How does a binder grip a surface that mixes negative charge with greasy side chains? The site on this DUF1292 domain-containing protein from Paenibacillus pairs an acidic helix, studded with hydrophobic residues, with the edge of a β-strand. Polar groups that give up water here need new partners, and nonpolar groups need a fit.

Target: MELHIQEANMTKNADQSLQGNVVFRLEGYQFPYEISFFSKKGRDWDYSLHFTSESGDEEEFLKLDQRLTDDDDLFDALLDAALEQESEQ

Starting nanobody: EVQLVESGGGLVQPGGSLRLSCAASGSIDGFELLAWYRQAPGKGRELVAGISKHGTIVYADSVKGRFTISRDNAKNTLYLQMNSLRPEDTAVYYCAFRERDELTGEVYYYWGQGTLVTVSS

A model of the two together, with the target as the first chain:
Amino acid sequence: MELHIQEANMTKNADQSLQGNVVFRLEGYQFPYEISFFSKKGRDWDYSLHFTSESGDEEEFLKLDQRLTDDDDLFDALLDAALEQESEQ
Amino acid sequence: EVQLVESGGGLVQPGGSLRLSCAASGSIDGFELLAWYRQAPGKGRELVAGISKHGTIVYADSVKGRFTISRDNAKNTLYLQMNSLRPEDTAVYYCAFRERDELTGEVYYYWGQGTLVTVSS
Repeated sequence: MELHIQEANMTKNADQSLQGNVVFRLEGYQFPYEISFFSKKGRDWDYSLHFTSESGDEEEFLKLDQRLTDDDDLFDALLDAALEQESEQ
Repeated sequence: EVQLVESGGGLVQPGGSLRLSCAASGSIDGFELLAWYRQAPGKGRELVAGISKHGTIVYADSVKGRFTISRDNAKNTLYLQMNSLRPEDTAVYYCAFRERDELTGEVYYYWGQGTLVTVSS
């Protein structure tokens, strides 16, 4: 399984909450996607998906959504990519 | 079968806000995707925002950071909060619910009639 990280960031807000973004391409998927992570305390993570300027596909998004639900290793890899980019101040 | 009715469209100045509502005639649970689409004059219909059956939210790149989709299951209503509106957001906005037949894999959409949003100075 090939995951390609194109961009990644993680920002700590003034209220100590965390917000991360990862732009990625996954082998077997035609388009790149962006995942946005949010956590109030850094322990439990919410996320959303975004189409990128390179487009996206609704059917493909739904397959990706199912995959993220079922594949903890993929989710963890995306989250780790964002966490490795944690901003200094 | 579900019937969908949009409301909340109108004329607004650039930088303004509108909140669209999509009232459903029955439960909004169980659909593969609850979504807002829009169609501008001379263009095709495009997905603006959606909520999957797993609760995952997706946005088109063009509305990222400006629009927020949400739902109220008790009221069987889907919402679209539109902030920082631009002239290019001018379109008829449609609520749509996507259903997938688990046996055949066939996809069906239930559409509302649309509500016009005009962003003009």

Residues are numbered sequentially along each chain, and every mutation is in the binder. All structures and binding effects here are computed predictions, not measurements. Each variant is built on the best design so far, the current lead.

Problem: Is Arg98Lys, in CDR3, affinity-enhancing, affinity-reducing or neutral?

Solution: Affinity-reducing, by prediction. Like arginine, lysine forms salt bridges with target Glu58 and Glu59 and rests against Leu62. However, binder Glu32 now lies near target Glu59. That repulsion, or the loss of arginine's broad guanidinium group, may be the cost.

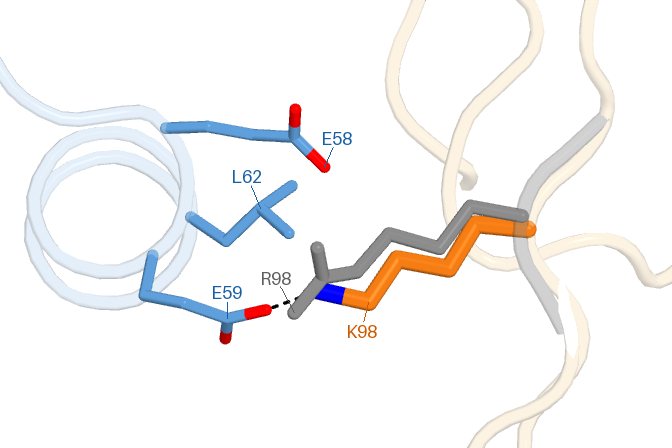
Arg98Lys beside target Glu58, Glu59 and Leu62, with the old side chain gray, the new one orange and the target's residues blue. Only one of the repeated predictions is pictured each time, with dashes for its possible hydrogen bonds; only those that persist from model to model count as bonds in the text.

Problem: Could Arg98Ser weaken the interaction?

Solution: Yes, it likely weakens it greatly. The complex can no longer be modelled reliably. Short, uncharged serine presumably cannot replace arginine's salt bridges or its reach to target Leu62.

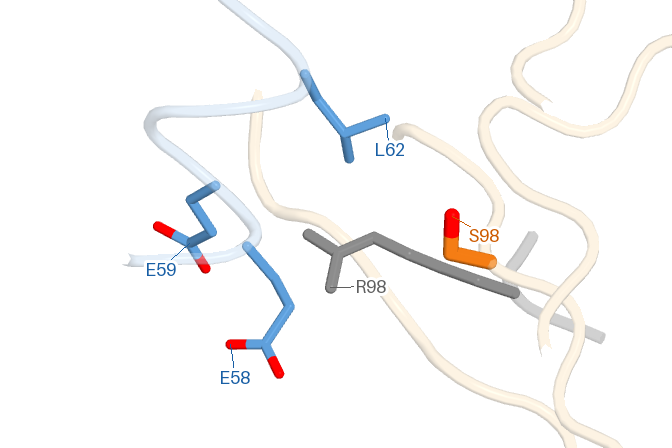
Arg98Ser with target Glu58, Glu59 and Leu62.

Problem: Does the CDR3 variant Arg100Ile bind more tightly than the current lead?

Solution: No, predicted binding is weaker. Arginine pairs with target Glu59, whereas isoleucine finds no lasting contact. A hydrocarbon has little to offer a carboxylate.

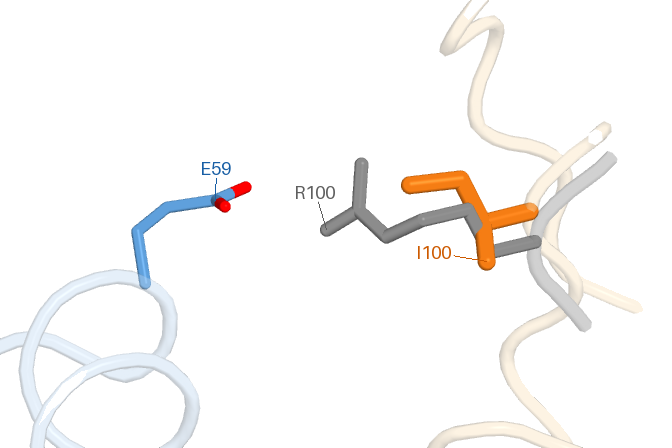
Arg100Ile with target Glu59.

Problem: How does Val58Met, in CDR2, fare against the target?

Solution: It fares worse in the prediction. Valine nestles against target Leu49, Phe51 and Phe61. Methionine keeps the phenylalanines but loses Leu49, and binder Thr56 loses touch with target Phe61. A flexible, unbranched chain seems a poorer fit for this patch.

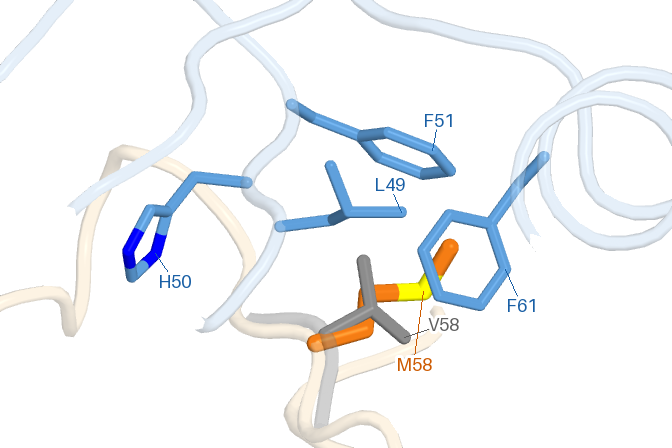
Val58Met among target Leu49, His50, Phe51 and Phe61.

Problem: What is the effect of Leu33Pro, in CDR1, on binding?

Solution: Negative, and by prediction strongly so. Leucine leans on target Glu58; with proline, no dependable binding arrangement emerges. Proline restricts the backbone and lacks an amide hydrogen, so it may distort the loop.

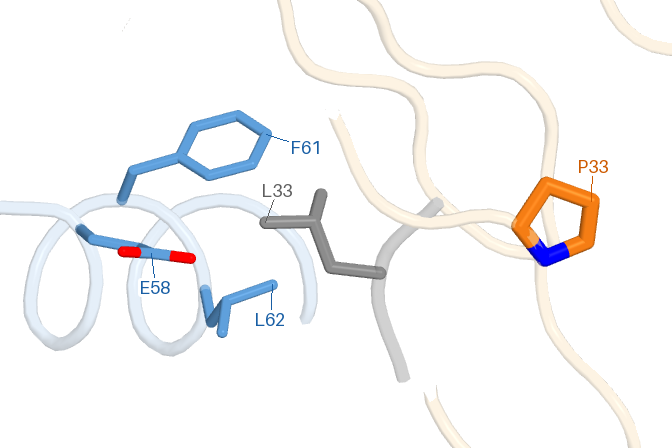
Leu33Pro laid onto the earlier design's pose, with target Glu58, Phe61 and Leu62.

Problem: If the binder carried Val58Ile, would binding get stronger?

Solution: Yes, it is expected to. Isoleucine retains valine's contacts with target Leu49, Phe51 and Phe61 and also reaches His50. It adds a carbon while keeping the β-branch that methionine lacks, probably filling the space more snugly. This variant becomes the current lead.

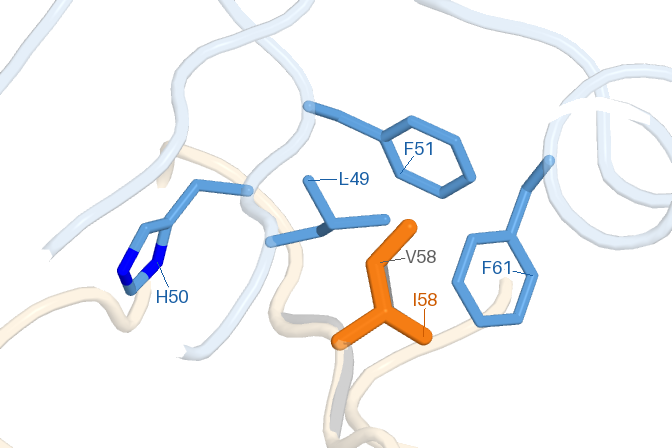
Val58Ile among target Leu49, His50, Phe51 and Phe61.

Problem: Does Ser52Asn, in CDR2, enhance affinity, reduce it or leave it alone?

Solution: It reduces predicted affinity. Both residues touch target Phe61 and hydrogen-bond to Asp65, but the neighbors suffer. Binder His54 loses its packing against target Asp65 and its hydrogen bond to Gln66, while binder Leu33 parts from target Glu58. The larger amide may nudge the surfaces apart.

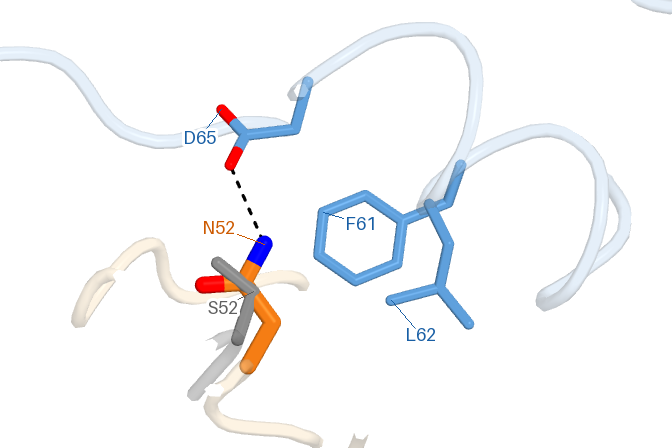
Ser52Asn with target Phe61, Leu62 and Asp65.

Problem: Could Tyr109Trp, in CDR3, weaken the interaction?

Solution: Yes, a large loss is predicted. Tyrosine hydrogen-bonds to target Glu58, while tryptophan makes no consistent contact. That glutamate also loses its salt bridge with binder Arg98 and its contact with binder Leu33, suggesting that the bulky indole unsettles its surroundings.

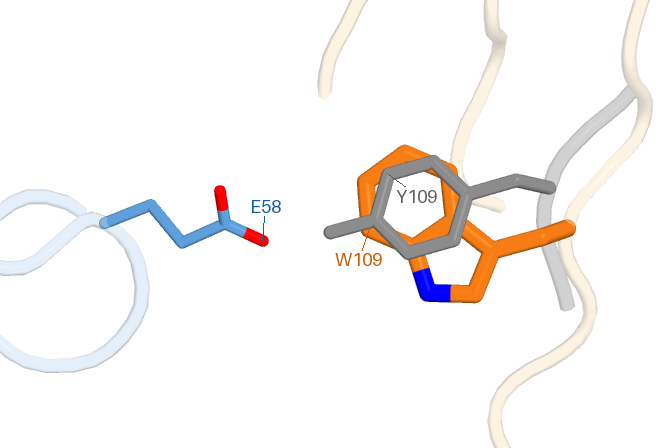
Tyr109Trp with target Glu58.

Problem: Does the CDR2 variant Ile57Ala bind more tightly than the current lead?

Solution: Yes, it is modelled as tighter. Either residue makes a backbone hydrogen bond with target Leu49, which needs no large side chain. With alanine, binder framework residues Tyr37 and Leu47 gain packing against target Glu58, although binder Glu32 approaches the like-charged target Glu59. Trimming the side chain may let the binder settle better. The current lead now carries Ile57Ala/Val58Ile.

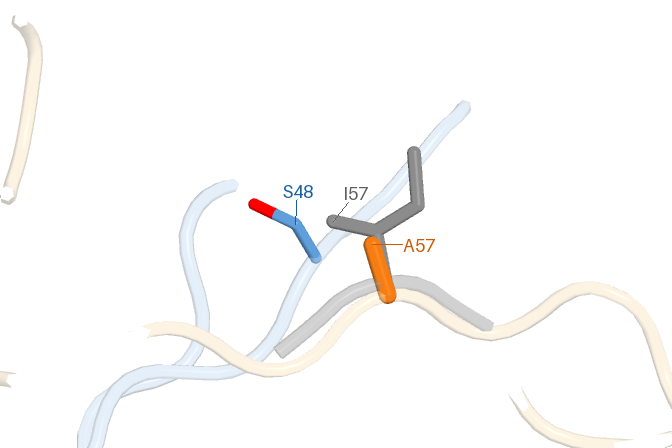
Ile57Ala with target Ser48.

Problem: How does Ser52Ala compare with the current lead?

Solution: It fares far worse in the prediction. Alanine touches target Phe61 and Asp65 but cannot make serine's hydrogen bond to the aspartate. Binder Leu47 also loses target Glu58. New hydrogen bonds, from binder His54 to target Asp65 through the backbone and from binder Thr56 to target Tyr47, do not compensate. Since asparagine keeps the bond and costs less, a donor here probably matters.

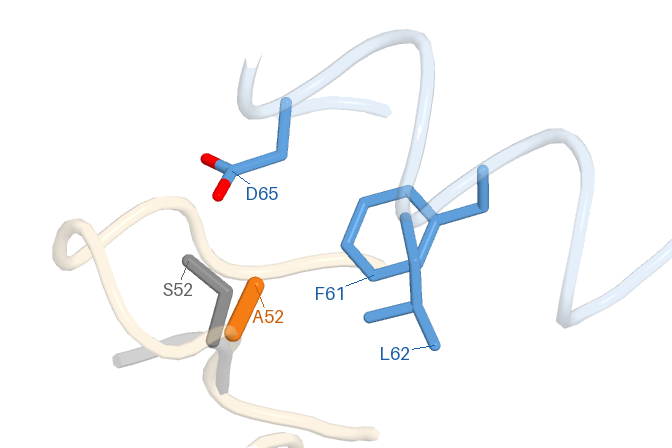
Ser52Ala with target Phe61, Leu62 and Asp65.

Problem: What is the effect of Glu32Asp, in CDR1?

Solution: Negative, as computed. Glutamate sits near the like-charged target Glu59, yet it also packs against Leu62. Aspartate only grazes that leucine, and binder Thr56 loses packing with target Asp65. Shortening the chain appears to sacrifice useful contact while keeping the negative charge.

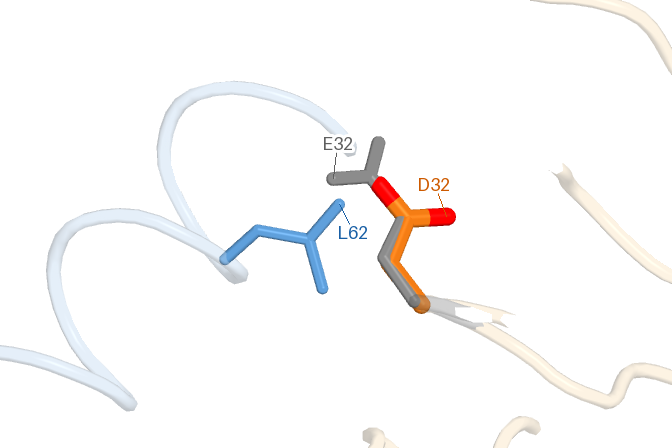
Glu32Asp with target Leu62.

Problem: If the binder carried Arg98Tyr, would binding strengthen?

Solution: No, it is predicted to weaken sharply. In the current lead, arginine pairs with target Glu59 and lies against Leu62; tyrosine yields no trustworthy model of the complex. Alongside serine and lysine, this suggests that positive charge matters more than bulk.

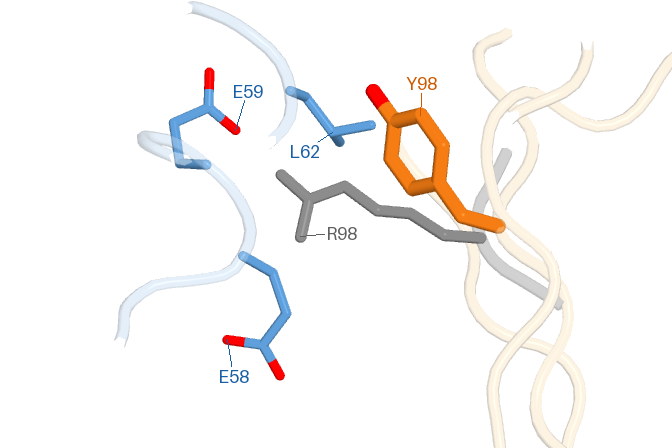
Arg98Tyr laid onto the earlier design's pose, with target Glu58, Glu59 and Leu62.

Problem: Is Tyr109His affinity-enhancing, affinity-reducing or neutral?

Solution: Neutral, by prediction. Tyrosine only brushes target Glu58 in the current lead, and histidine forms a hydrogen bond to it. Meanwhile binder Tyr37 and Leu47 lose packing with that glutamate, as binder Thr56 does with target Asp65. Gain and losses may cancel, and tyrosine stays.

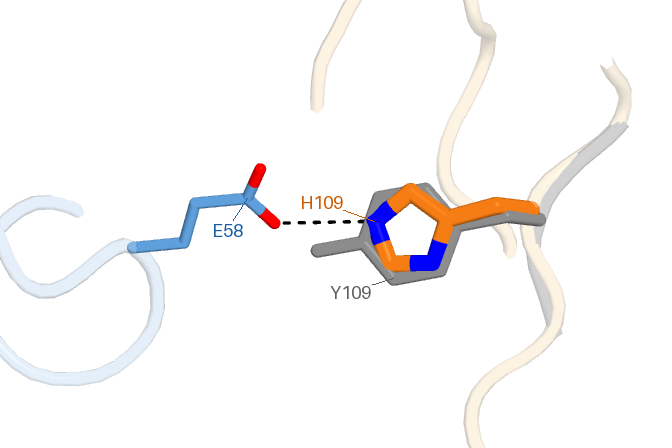
Tyr109His with target Glu58.

Problem: Could Ala57Val weaken the interaction?

Solution: Yes, it likely does. Valine keeps the backbone bond to target Leu49 and adds contact with Ser48. Binder Glu32 moves away from target Glu59, but binder Leu47 loses target Glu58. Like isoleucine, valine may be too bulky here for the best overall seating.

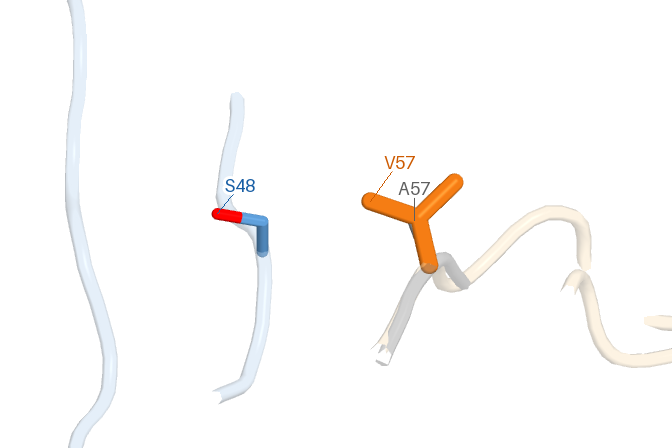
Ala57Val with target Ser48.

Problem: Does the CDR2 variant Tyr59Phe bind more tightly than the current lead?

Solution: No, predicted binding is essentially unchanged. Phenylalanine preserves the backbone hydrogen bonds to target Leu49 and Phe51 and the packing against His50, losing only Ser48. The hydroxyl seems dispensable, but with no gain the current lead stands.

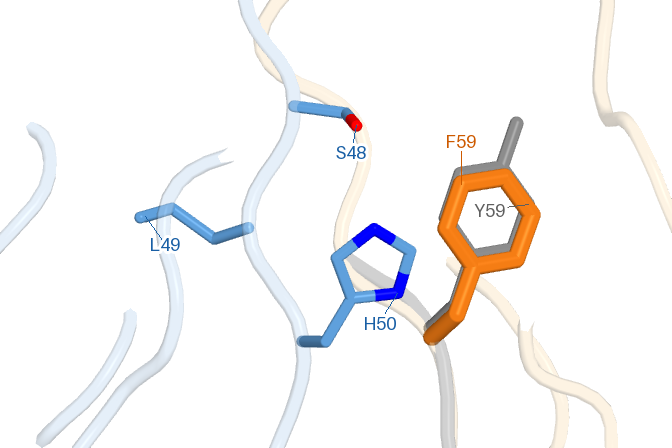
Tyr59Phe with target Ser48, Leu49 and His50.

Problem: How does Ile58Trp fare against the target?

Solution: Far worse, by prediction. Isoleucine fits among target Leu49, His50, Phe51 and Phe61, whereas tryptophan leaves the binder's placement uncertain. The indole is probably too large; as with methionine, being hydrophobic is not enough.

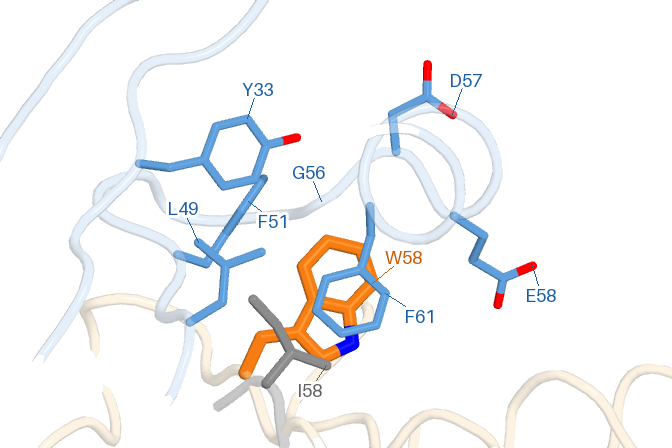
Ile58Trp amid target residues including Tyr33, Leu49, Phe51, Glu58 and Phe61.

Problem: What does Ser52Leu do to binding?

Solution: Harm, and the predicted loss is large. No convincing complex results. Leucine cannot make serine's hydrogen bond to target Asp65 and probably crowds Phe61, combining the apparent drawbacks of alanine and asparagine.

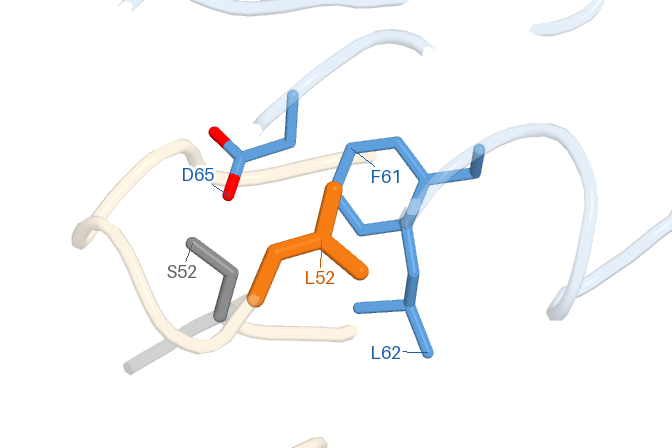
Ser52Leu laid onto the earlier design's pose, with target Phe61, Leu62 and Asp65.

The best design overall is Ile57Ala/Val58Ile. It is predicted to bind far better than the starting nanobody, and its interface is modelled with confidence.

Final sequence: EVQLVESGGGLVQPGGSLRLSCAASGSIDGFELLAWYRQAPGKGRELVAGISKHGTAIYADSVKGRFTISRDNAKNTLYLQMNSLRPEDTAVYYCAFRERDELTGEVYYYWGQGTLVTVSS

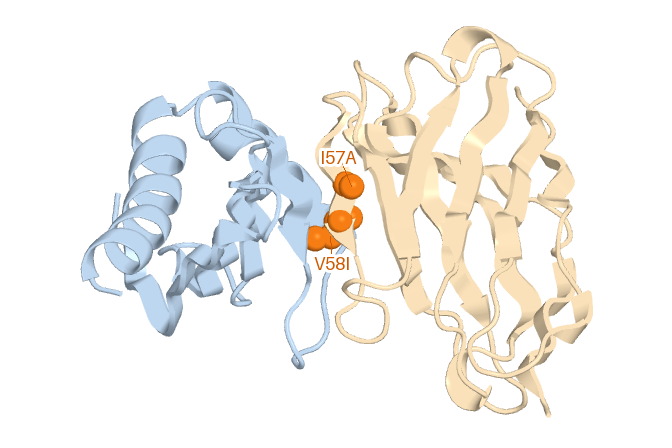
The whole final complex, with the target pale blue, the binder pale orange and the side chains that differ from the start as orange spheres.

What, then, does this target want? Along its strand edge, the predictions favor backbone pairing through binder positions 57 and 59, with a small alanine at 57 and either tyrosine or phenylalanine at 59. Between them, isoleucine at 58 best fits the patch formed by target Leu49, Phe51 and Phe61. Nearby, binder Lys64 pairs with target Glu34, though that position is untested.

Along the helix, the predictions favor arginines at binder 98 and 100 facing target Glu59, and a small hydrogen-bond donor, serine, at binder 52, joining His54 and Thr56 around target Asp65. Glutamate at binder 32 reaches target Leu62 better than aspartate, and tyrosine or histidine serves at binder 109. In the binder, they disfavor uncharged replacements for those arginines, proline at 33, branched bulk at 57, tryptophan at 58 or 109, and enlarging Ser52 or removing its hydroxyl.